Changing a minibinder against a hydrogenase formation chaperone

The target is a HypC/HybG/HupF family hydrogenase formation chaperone from an Armatimonadota bacterium.

Target sequence: MCLAVPMRVVKIEGVEAEVEQSGTKLRARIDLIDDVHEGDYVLVHAGFVIQKVDQREAVETLQLLEALGLEPTDLIPSVTNPSTTAHQFNGSRDADAMDN

Starting binder sequence: SPEMERRLYESFTEMTNFLIKIVDSAQEKYGLEDDEELQELKRKARSFLKNMRKMSVRKANKEYNRLKRLVIKVVRRKINQ

Computed backbone of the complex, before any changes:
Amino acid sequence: MCLAVPMRVVKIEGVEAEVEQSGTKLRARIDLIDDVHEGDYVLVHAGFVIQKVDQREAVETLQLLEALGLEPTDLIPSVTNPSTTAHQFNGSRDADAMDN
Amino acid sequence: SPEMERRLYESFTEMTNFLIKIVDSAQEKYGLEDDEELQELKRKARSFLKNMRKMSVRKANKEYNRLKRLVIKVVRRKINQ
């Protein structure tokens, strides 16, 4: 899900941002790409903002995954690989939205 | 840091494998196994997997995003005819 599910940038503090989706909040680094601003929609992976997306791109990606019957590889509620996913909560220094 | 970079390259590997899975799923579901554009996308994805560690993480991210957008665009076109 997280590779295809945009999160909204709520707050920027230096090289980090707070991002949120459906009541879930994460912190992510924003220094991998240029020009991240509050209100942008972004994809987060491995504790980094990796892409800015607009609503059209997000819808197209989600529609494609739905058409193919694919589940996102990084579902926040069901990502249960502790050694890999411990980084998603930034309290362990890394946010990691990967793995199913 | 070197540890963060290693984790990012591992993440690019996983994300690119998911792009290959998207193409594979489209080929299987829509009978497009012989489609040359879809085969080319998989060749591009495999080439990226082979070469990404020769790039900086910023460059690898840009190339991943270009590849992802191309995959989404082409696969959507093929299954929607």

Every structure and every verdict on binding below is computed; none comes from an experiment.

1. The starting design is the current lead, so what happens to it with I22Y/N61G/I79L? Binder Ile22, on the first helix, packs on target Leu65 and Leu70. Asn61, on the third helix, packs on target Leu32 and Ile50, and its side chain hydrogen-bonds to the backbone of Ile50. Ile79, near the end of that helix, only grazes Leu64 and Ala67. The mutant is predicted to bind far worse, and the lead stays as it is. The model finds no placement it trusts, so there are no new contacts to read. One likely factor is that glycine has no side chain with which to replace asparagine's hydrogen bond, but the three changes can't be separated.

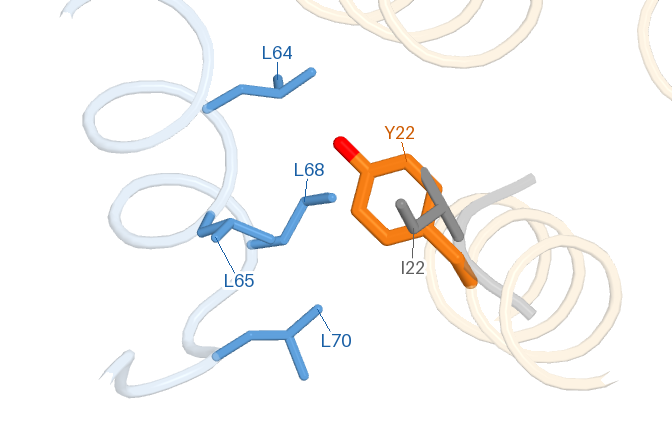
I22Y beside target Leu64, Leu65, Leu68 and Leu70, with the old side chain in gray, the new one in orange and the target's residues in blue. These views use one predicted model apiece and draw its polar contacts as dashes; the text follows the consensus of the predictions, so the two can differ.

2. Can position 22 take an aromatic ring if position 72 becomes polar at the same time? The mutant is R7K/I22F/I72H. In the lead, Arg7 has no steady contact with the target, Ile22 packs on Leu65 and Leu70, and Ile72, on the third helix, packs on Thr61 and Leu64. The combination is predicted to weaken binding severely, and it is dropped. Yet Phe22 touches more than isoleucine did: Leu64, Leu65, Leu68 and Leu70. His72 keeps both of its neighbors, Lys7 brushes Ala46, and the side chain of Arg58 gains a hydrogen bond to the backbone of Leu32. Against that, Lys21 loses Leu70, Ser25 loses Leu68 and Val75 loses Leu64. Perhaps a polar histidine suits the greasy side of Leu64 poorly; the contact list alone doesn't settle it.

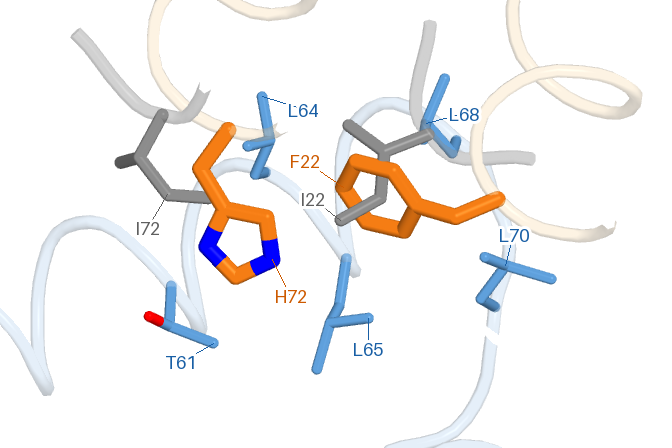
I22F and I72H beside target Thr61, Leu64, Leu65, Leu68 and Leu70.

3. What if the ring at 22 carries a hydroxyl and position 72 becomes small, as in I22Y/I72T? The residues replaced are the same two isoleucines, one against Leu65 and Leu70, the other against Thr61 and Leu64. This mutant is predicted to destabilize the complex strongly, so the lead is unchanged. Tyr22 reaches Leu65, Leu68, Leu70 and Leu75, while Thr72 has only slight contact with Thr61 and Leu64. Met4 gains Gly47 and Lys29 gains Leu68, but Met15 loses Leu3, Ser25 loses Leu68, and Arg69 loses its side-chain hydrogen bond to the backbone of Lys52. Threonine is smaller and more polar than isoleucine, which probably explains the thinner packing at 72. How much of the loss belongs to tyrosine is unclear.

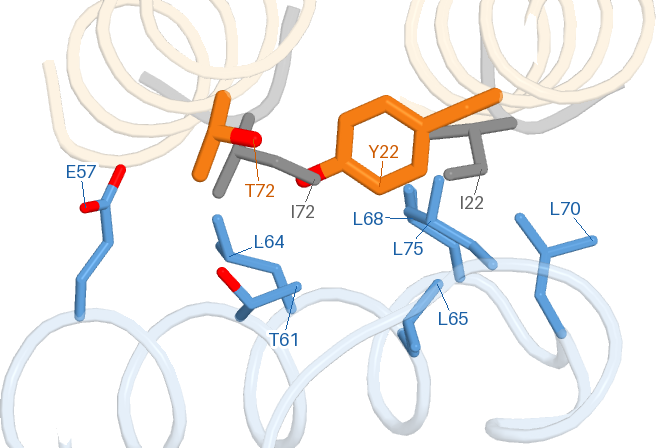
I22Y and I72T beside target residues including Thr61, Leu64, Leu65, Leu68, Leu70 and Leu75.

4. Would a gentler trim do, with I22V/N65D? Ile22 has its two leucines, Leu65 and Leu70. Asn65, on the third helix, packs on target Gln51, and its side chain hydrogen-bonds to the backbone of Ile50. The mutant is predicted to bind worse, and neither change is kept. Val22 holds on to Leu70 but lets go of Leu65. Asp65 now hydrogen-bonds to Gln51 and still packs on it, but the bond to the backbone of Ile50 is gone, as is Met15's contact with Leu3. Valine is one carbon shorter than isoleucine, which may be why it reaches less; the share owed to aspartate can't be told.

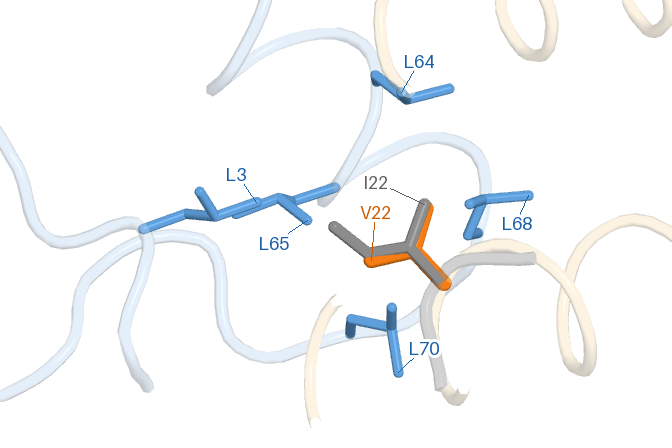
I22V beside target Leu3, Leu64, Leu65, Leu68 and Leu70.

5. Does more grease help when it is added at three places, as E14L/A26I/V57M? On the first helix, Glu14 barely meets His45 and Ala26 packs on Leu68; on the third, Val57 packs on Leu32. The mutant is predicted to weaken binding by a wide margin, and the lead stands. No reliable placement emerges, so the fate of these contacts is unknown. Isoleucine is much bulkier than alanine and may crowd the spot facing Leu68, but nothing here singles out that change.

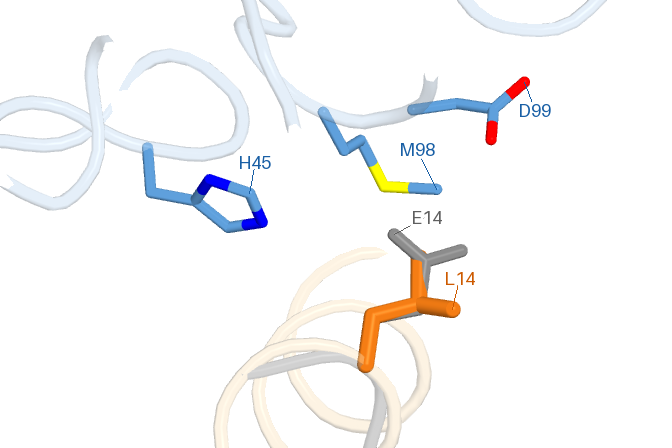
E14L, laid onto the earlier design's pose, beside target His45, Met98 and Asp99.

6. How does the third helix cope with a proline, in R7K/V75P? Arg7 has no steady partner, and Val75 packs on Leu64. The mutant is predicted to bind about as well as the lead, which is retained. Pro75 still packs on Leu64, and Lys7 lightly meets Ala46. Met4 picks up Gly47, Met15 picks up Leu75, and Ile72 trades Leu64 for Glu60; Arg69 loses its bond to the backbone of Lys52. Proline often disturbs helices, so the even result is a surprise. The kept contact with Leu64 may be part of the reason.

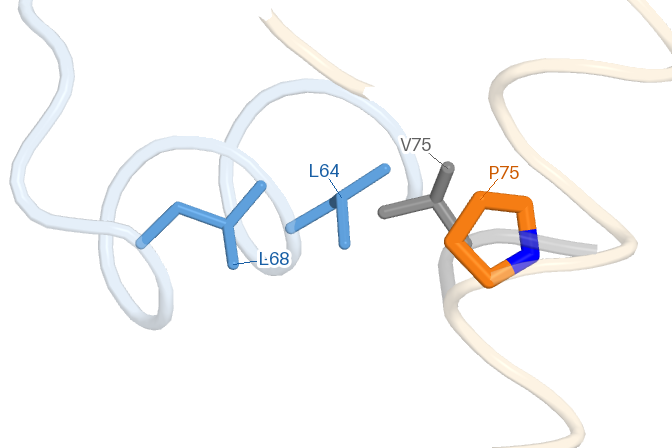
V75P beside target Leu64 and Leu68.

7. What follows from I22F/R58H/Y64Q? Ile22 packs on Leu65 and Leu70. Arg58, on the third helix, packs on Leu32, forms a salt bridge with Asp34, and uses its side chain to hydrogen-bond to the backbone of Asp31. Tyr64 has no steady contact with the target. The mutant is predicted to destabilize the complex greatly, so the lead carries on unchanged. Its pose is too uncertain to yield contacts. Histidine is often uncharged near neutral pH, so it may be a weaker partner than arginine for Asp34, though phenylalanine at 22 could matter just as much.

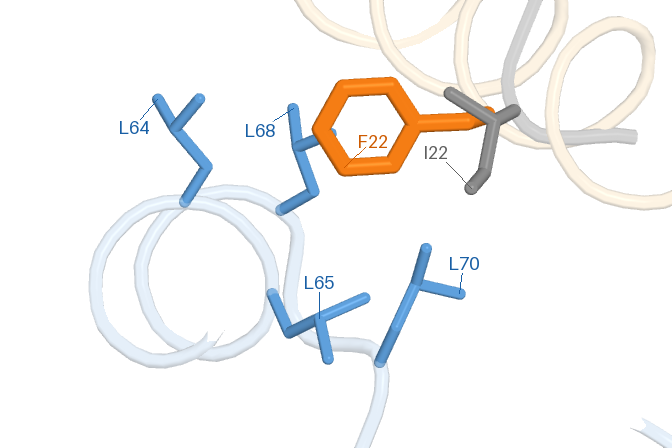
I22F beside target Leu64, Leu65, Leu68 and Leu70.

8. Can F18I/I22T/N61F hold the same surface? Phe18, on the first helix, packs on Leu3, Leu65 and Leu70, and Ile22 shares the last two. Asn61 packs on Leu32 and Ile50 and hydrogen-bonds through its side chain to the backbone of Ile50. The mutant is predicted to bind far worse, and all three changes are set aside. Again the model commits to no clear arrangement. Phenylalanine can't make asparagine's side-chain hydrogen bond, which is a plausible part of the loss, alongside two changes to the greasy patch.

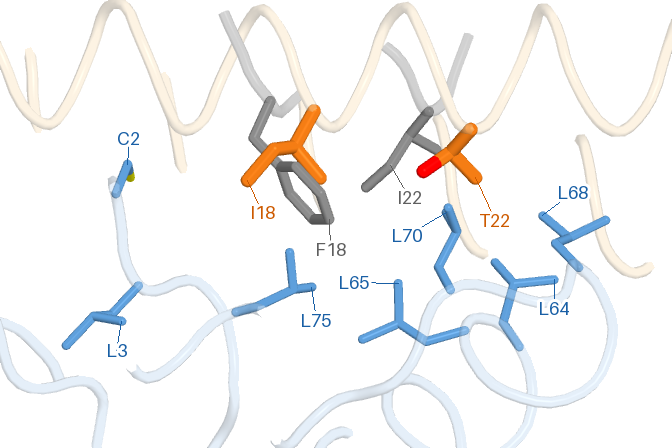
F18I and I22T beside target residues including Leu3, Leu64, Leu65, Leu68, Leu70 and Leu75.

9. What do polar side chains do at the start of the first helix, in M4R/L8Q? Met4 packs on Phe48, in a target strand, and Leu8 packs on both Leu32 and Phe48. The mutant is predicted to weaken binding, and the lead keeps its methionine and leucine. Arg4's side chain hydrogen-bonds to the backbone of Leu32, while Gln8 has no steady contact. The whole pose shifts: Arg7 moves onto Phe48, Glu14 onto His45, and Asn61 hydrogen-bonds to Gln51, while Met15 loses Leu3, Ala26 loses Leu68 and Val57 loses Leu32. Polar groups are likely a poor match for the greasy face of Phe48.

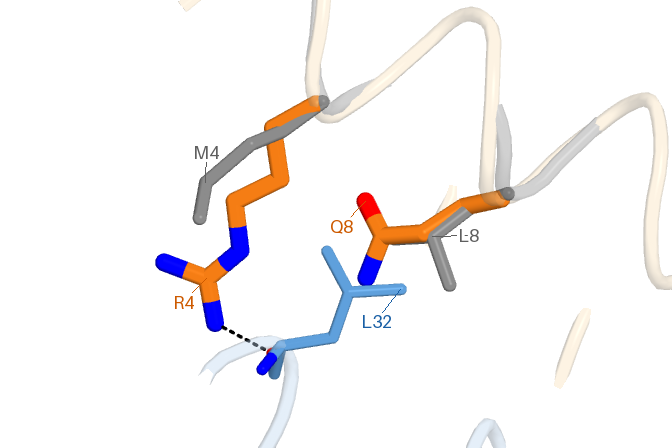
M4R and L8Q, with the old binder laid onto the new pose, beside target Leu32.

10. Is a charge tolerable in place of the ring at 18, with R7S/F18R? Arg7 has no steady contact, and Phe18 packs on Leu3, Leu65 and Leu70. The mutant is predicted to bind about as well as the lead, so the lead isn't replaced. Arg18 packs on Leu75 and Ile76 instead, and Ser7 just meets Ala46. Met4 gains Gly47 and Leu8 gains Ala46; Met15 loses Leu3, Lys21 loses Leu70, and Arg69 loses the backbone of Lys52. Arginine's long hydrocarbon stretch can pack on greasy residues, which may offset the lost ring.

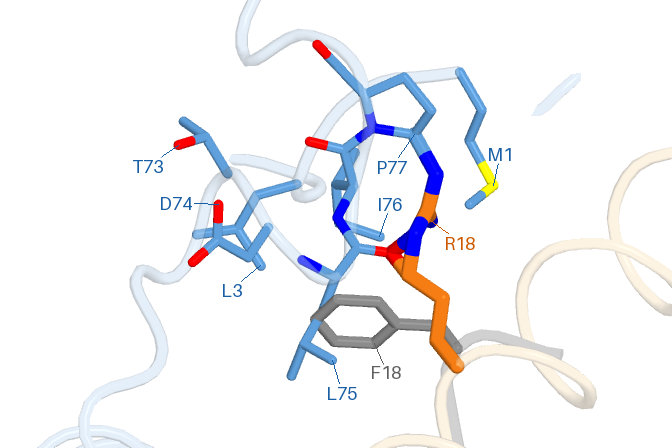
F18R beside target residues including Met1, Leu3, Thr73, Leu75 and Ile76.

11. What if three neighbors on the first helix change together, as M15Q/F18V/S25A? Met15 packs on Leu3, His45 and Ile50; Phe18 on Leu3, Leu65 and Leu70; Ser25 on Leu68 and Leu70. The mutant is predicted to destabilize the complex by a large margin, and the lead remains. Gln15 keeps only Leu3, Val18 turns to Ala4 and Leu75, and Ala25 keeps both leucines. The pose shifts too. Arg7's own backbone hydrogen-bonds to His45, and Lys29 and Ile79 gain Leu68, but Lys21 loses Leu70, Asn61 loses Leu32 and Asn65 loses Gln51. Both Gln15 and Val18 offer less greasy surface than the residues they replace, a likely cause that can't be divided between them.

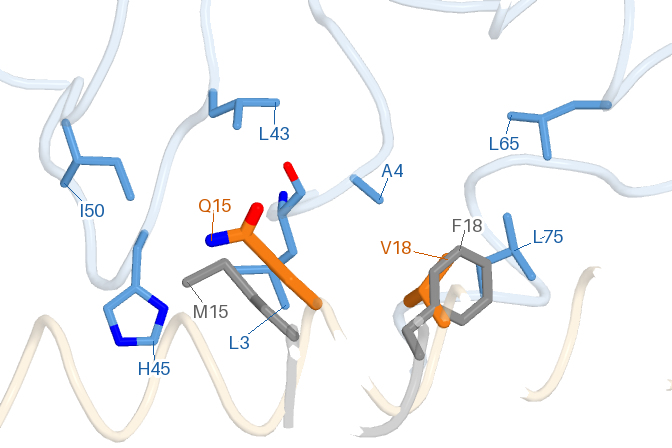
M15Q and F18V beside target residues including Leu3, Ala4, His45, Ile50, Leu65 and Leu75.

12. How does S11L/R58K fare, with grease added on one helix and one positive charge swapped for another on the other? Ser11 packs on His45. Arg58 packs on Leu32, forms a salt bridge with Asp34, and hydrogen-bonds through its side chain to the backbone of Asp31. The mutant is predicted to bind better, and both changes are carried forward in a new current lead. Leu11 packs on His45 and also on Leu75. Lys58 keeps Leu32 and the salt bridge but gives up the bond to Asp31. Arg7 and Leu8 gain Ala46, while Met15 swaps Leu3 and Ile50 for Leu75, and Asn65 no longer packs on Gln51. The larger greasy side chain at 11 may account for the gain, though the two changes aren't tested apart.

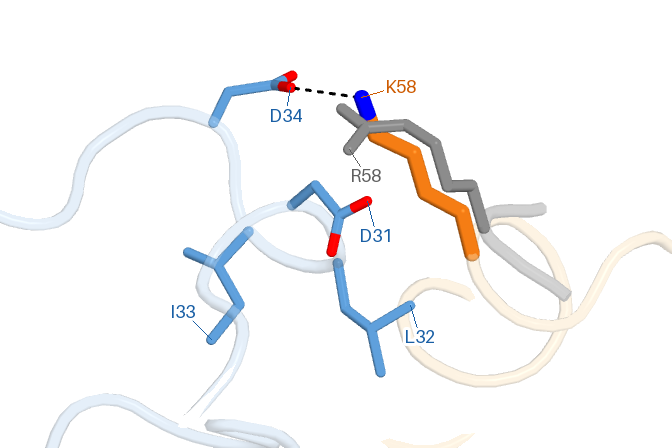
R58K beside target Asp31, Leu32, Ile33 and Asp34.

13. With Leu11 and Lys58 in place, what does F18H/R69D do? In this lead Phe18 packs on Leu65 and Thr73, and Arg69, on the third helix, packs on Glu57. The mutant is predicted to weaken binding severely, and neither change is adopted. His18 moves to Met1 and Leu75, and Asp69 finds no steady partner. Ile79 gains Leu68, but Met15 loses Leu75, and the hydrogen bonds from Lys68 to Gln51 and from Arg76 to Gln63 vanish. Aspartate brings a negative charge near the negative Glu57, which probably hurts; histidine's share is unknown.

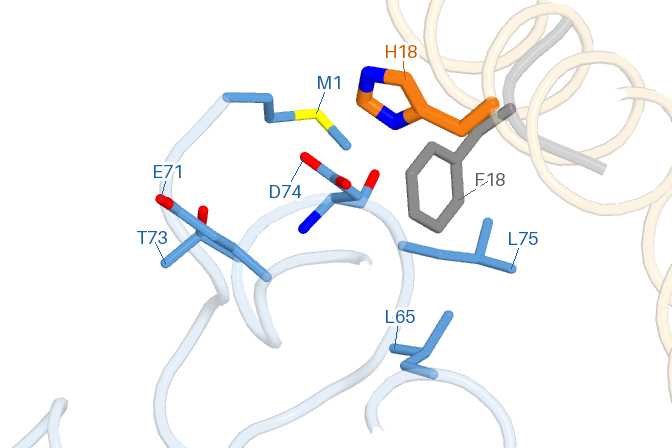
F18H beside target residues including Met1, Leu65, Thr73 and Leu75.

14. What if position 11 goes back to serine while 15 turns polar, as L11S/M15Q? Leu11 packs on His45 and Leu75, and Met15 also packs on Leu75. The mutant is predicted to bind worse, so the lead keeps Leu11 and Met15. Ser11 has only slight contact with His45 and Leu75, whereas Gln15 still packs on Leu75. Less greasy surface beside Leu75 is the probable reason, with both changes pointing the same way.

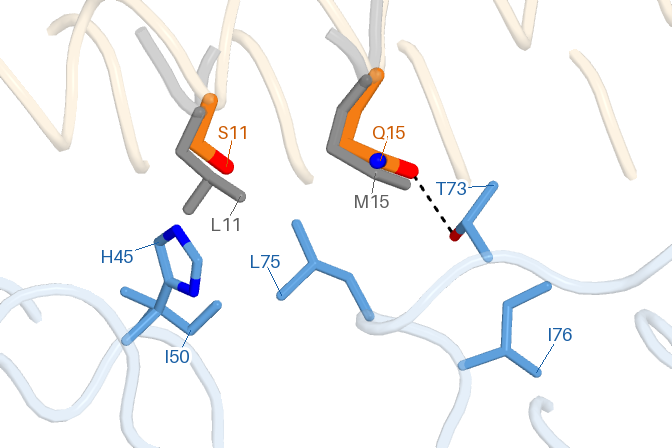
L11S and M15Q beside target His45, Ile50, Thr73, Leu75 and Ile76.

15. Can two positive charges be reversed and a valine trimmed, in R7E/K68E/V75A? Arg7 packs on Ala46, Lys68 hydrogen-bonds to Gln51, and Val75 packs on Leu64. The mutant is predicted to strengthen binding, and it becomes the current lead, with all three changes added to Leu11 and Lys58. Glu7 still packs on Ala46, and Ala75 on Leu64. Glu68 keeps Gln51, packs on Met1, and its side chain hydrogen-bonds to Met1's backbone. Those added contacts make Glu68 a reasonable candidate for the gain, but no mutant tests it alone.

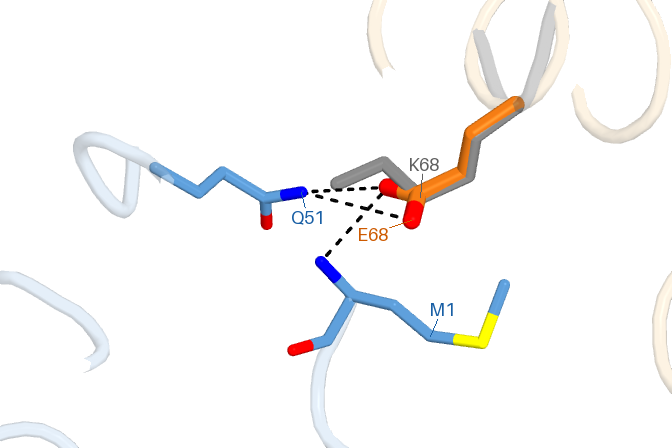
K68E, with the old binder laid onto the new pose, beside target Met1 and Gln51.

16. Do Y9R/V57L alter the picture? Tyr9 has no steady contact with the target, and Val57 packs on Leu32. The mutant is predicted to bind much as the lead does, and the lead stays. Arg9 is as idle as the tyrosine was. Leu57 lightly meets Leu32 and Phe48, and Leu8 loses Ala46. A swap between two greasy side chains at 57 and a change at a residue without contacts would be expected to matter little.

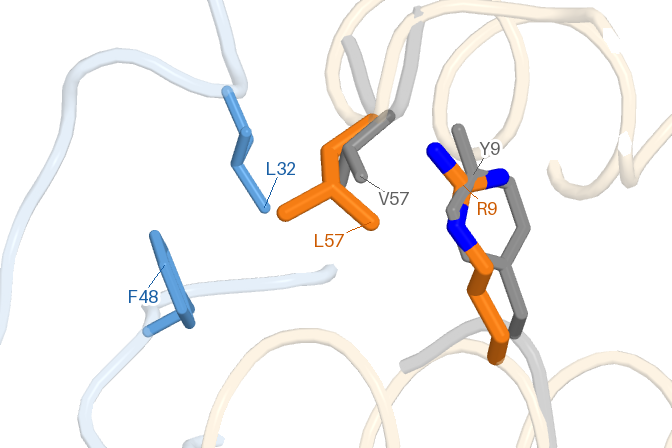
Y9R and V57L beside target Leu32 and Phe48.

17. What does L8G/K29R do to the first helix? Leu8 packs on Ala46 and Phe48, and the side chain of Lys29 hydrogen-bonds to the backbone of Ala67. The mutant is predicted to bind far worse, and both changes are dropped. Gly8 has no steady contact. Arg29 packs on Leu68 and hydrogen-bonds through its side chain to that residue's backbone, so this end still holds on, while Met15 loses Ile76. The missing side chain at 8 is the likelier culprit, though arginine isn't cleared.

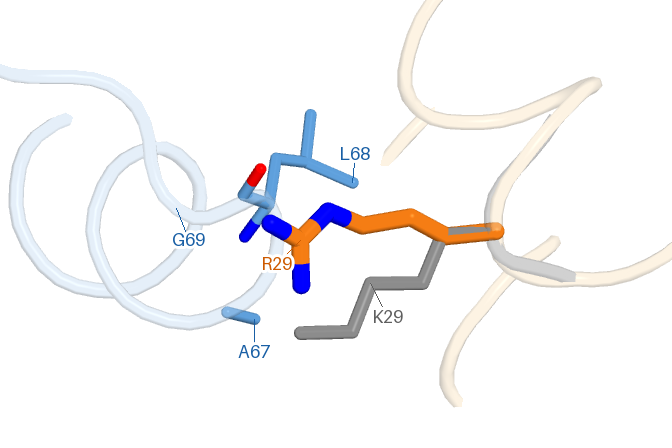
K29R, with the old binder laid onto the new pose, beside target Ala67, Leu68 and Gly69.

18. And M4I/L19E/N61S? Met4 packs on Phe48, Leu19 on Met1, and Asn61 on Leu32 and Ile50, with its side chain hydrogen-bonded to the backbone of Ile50. The mutant is predicted to destabilize the complex strongly, and the lead is kept. Ile4 still packs on Phe48, but Glu19 has no steady contact, and Ser61 only skims Leu32, Ile33 and Ile50. Lys58 gains Asp31, while Glu7 and Leu8 both lose Ala46. Serine's side chain is shorter than asparagine's, which may be why the hydrogen bond goes; the loss at 19 may add to it.

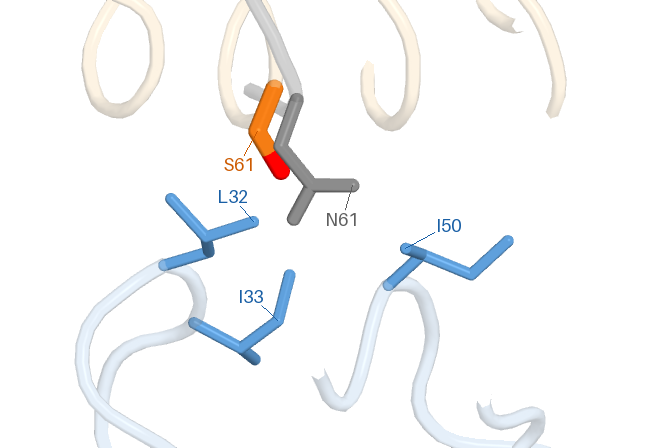
N61S beside target Leu32, Ile33 and Ile50.

The best design overall is therefore the lead from the fifteenth question, carrying R7E/S11L/R58K/K68E/V75A, and it is predicted to bind better than the starting design.

Final binder sequence: SPEMERELYELFTEMTNFLIKIVDSAQEKYGLEDDEELQELKRKARSFLKNMRKMSVKKANKEYNRLERLVIKVARRKINQ

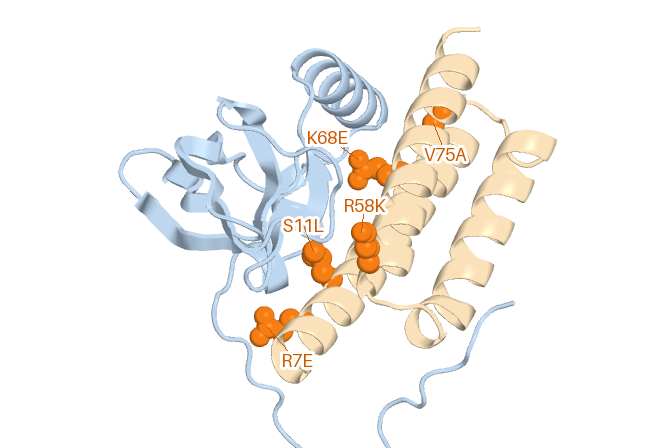
The whole final complex, with the target in pale blue, the binder in pale orange and the side chains that differ from the start as orange spheres.

What, then, does this target want from a binder? The predictions favor a greasy stripe along the first helix. Met4 and Leu8 cover Phe48, and Leu8 fails to hold on when it becomes glutamine or glycine. Leucine at 11 and methionine at 15 look better than polar replacements, though the evidence comes from combined changes. Isoleucine at 22 seems well sized for Leu65 and Leu70: phenylalanine, tyrosine, valine and threonine all appear only in weaker mutants, never alone. Phenylalanine at 18 is a sound choice but not a strict need, since arginine there, with a second change, comes out even.

On the third helix, the predictions favor side chains that can pair with the target's exposed groups. Asn61 bonds to the backbone of Ile50, and glycine, phenylalanine and serine all accompany large losses. Asn65 reaches the same backbone. A positive charge at 58 suits Asp34, one at 69 suits Glu57, and glutamate at 68 can hold both Met1 and Gln51. Isoleucine at 72 serves Thr61 and Leu64 better, it seems, than histidine or threonine.

Some positions look forgiving: 7 accepts several side chains, and 75 keeps Leu64 with valine, proline or alanine. What to avoid, on these predictions, is polarity or missing bulk against Phe48, a negative charge facing Glu57, and the loss of asparagine at 61. More contacts alone are no guarantee, as the aromatic rings at 22 show.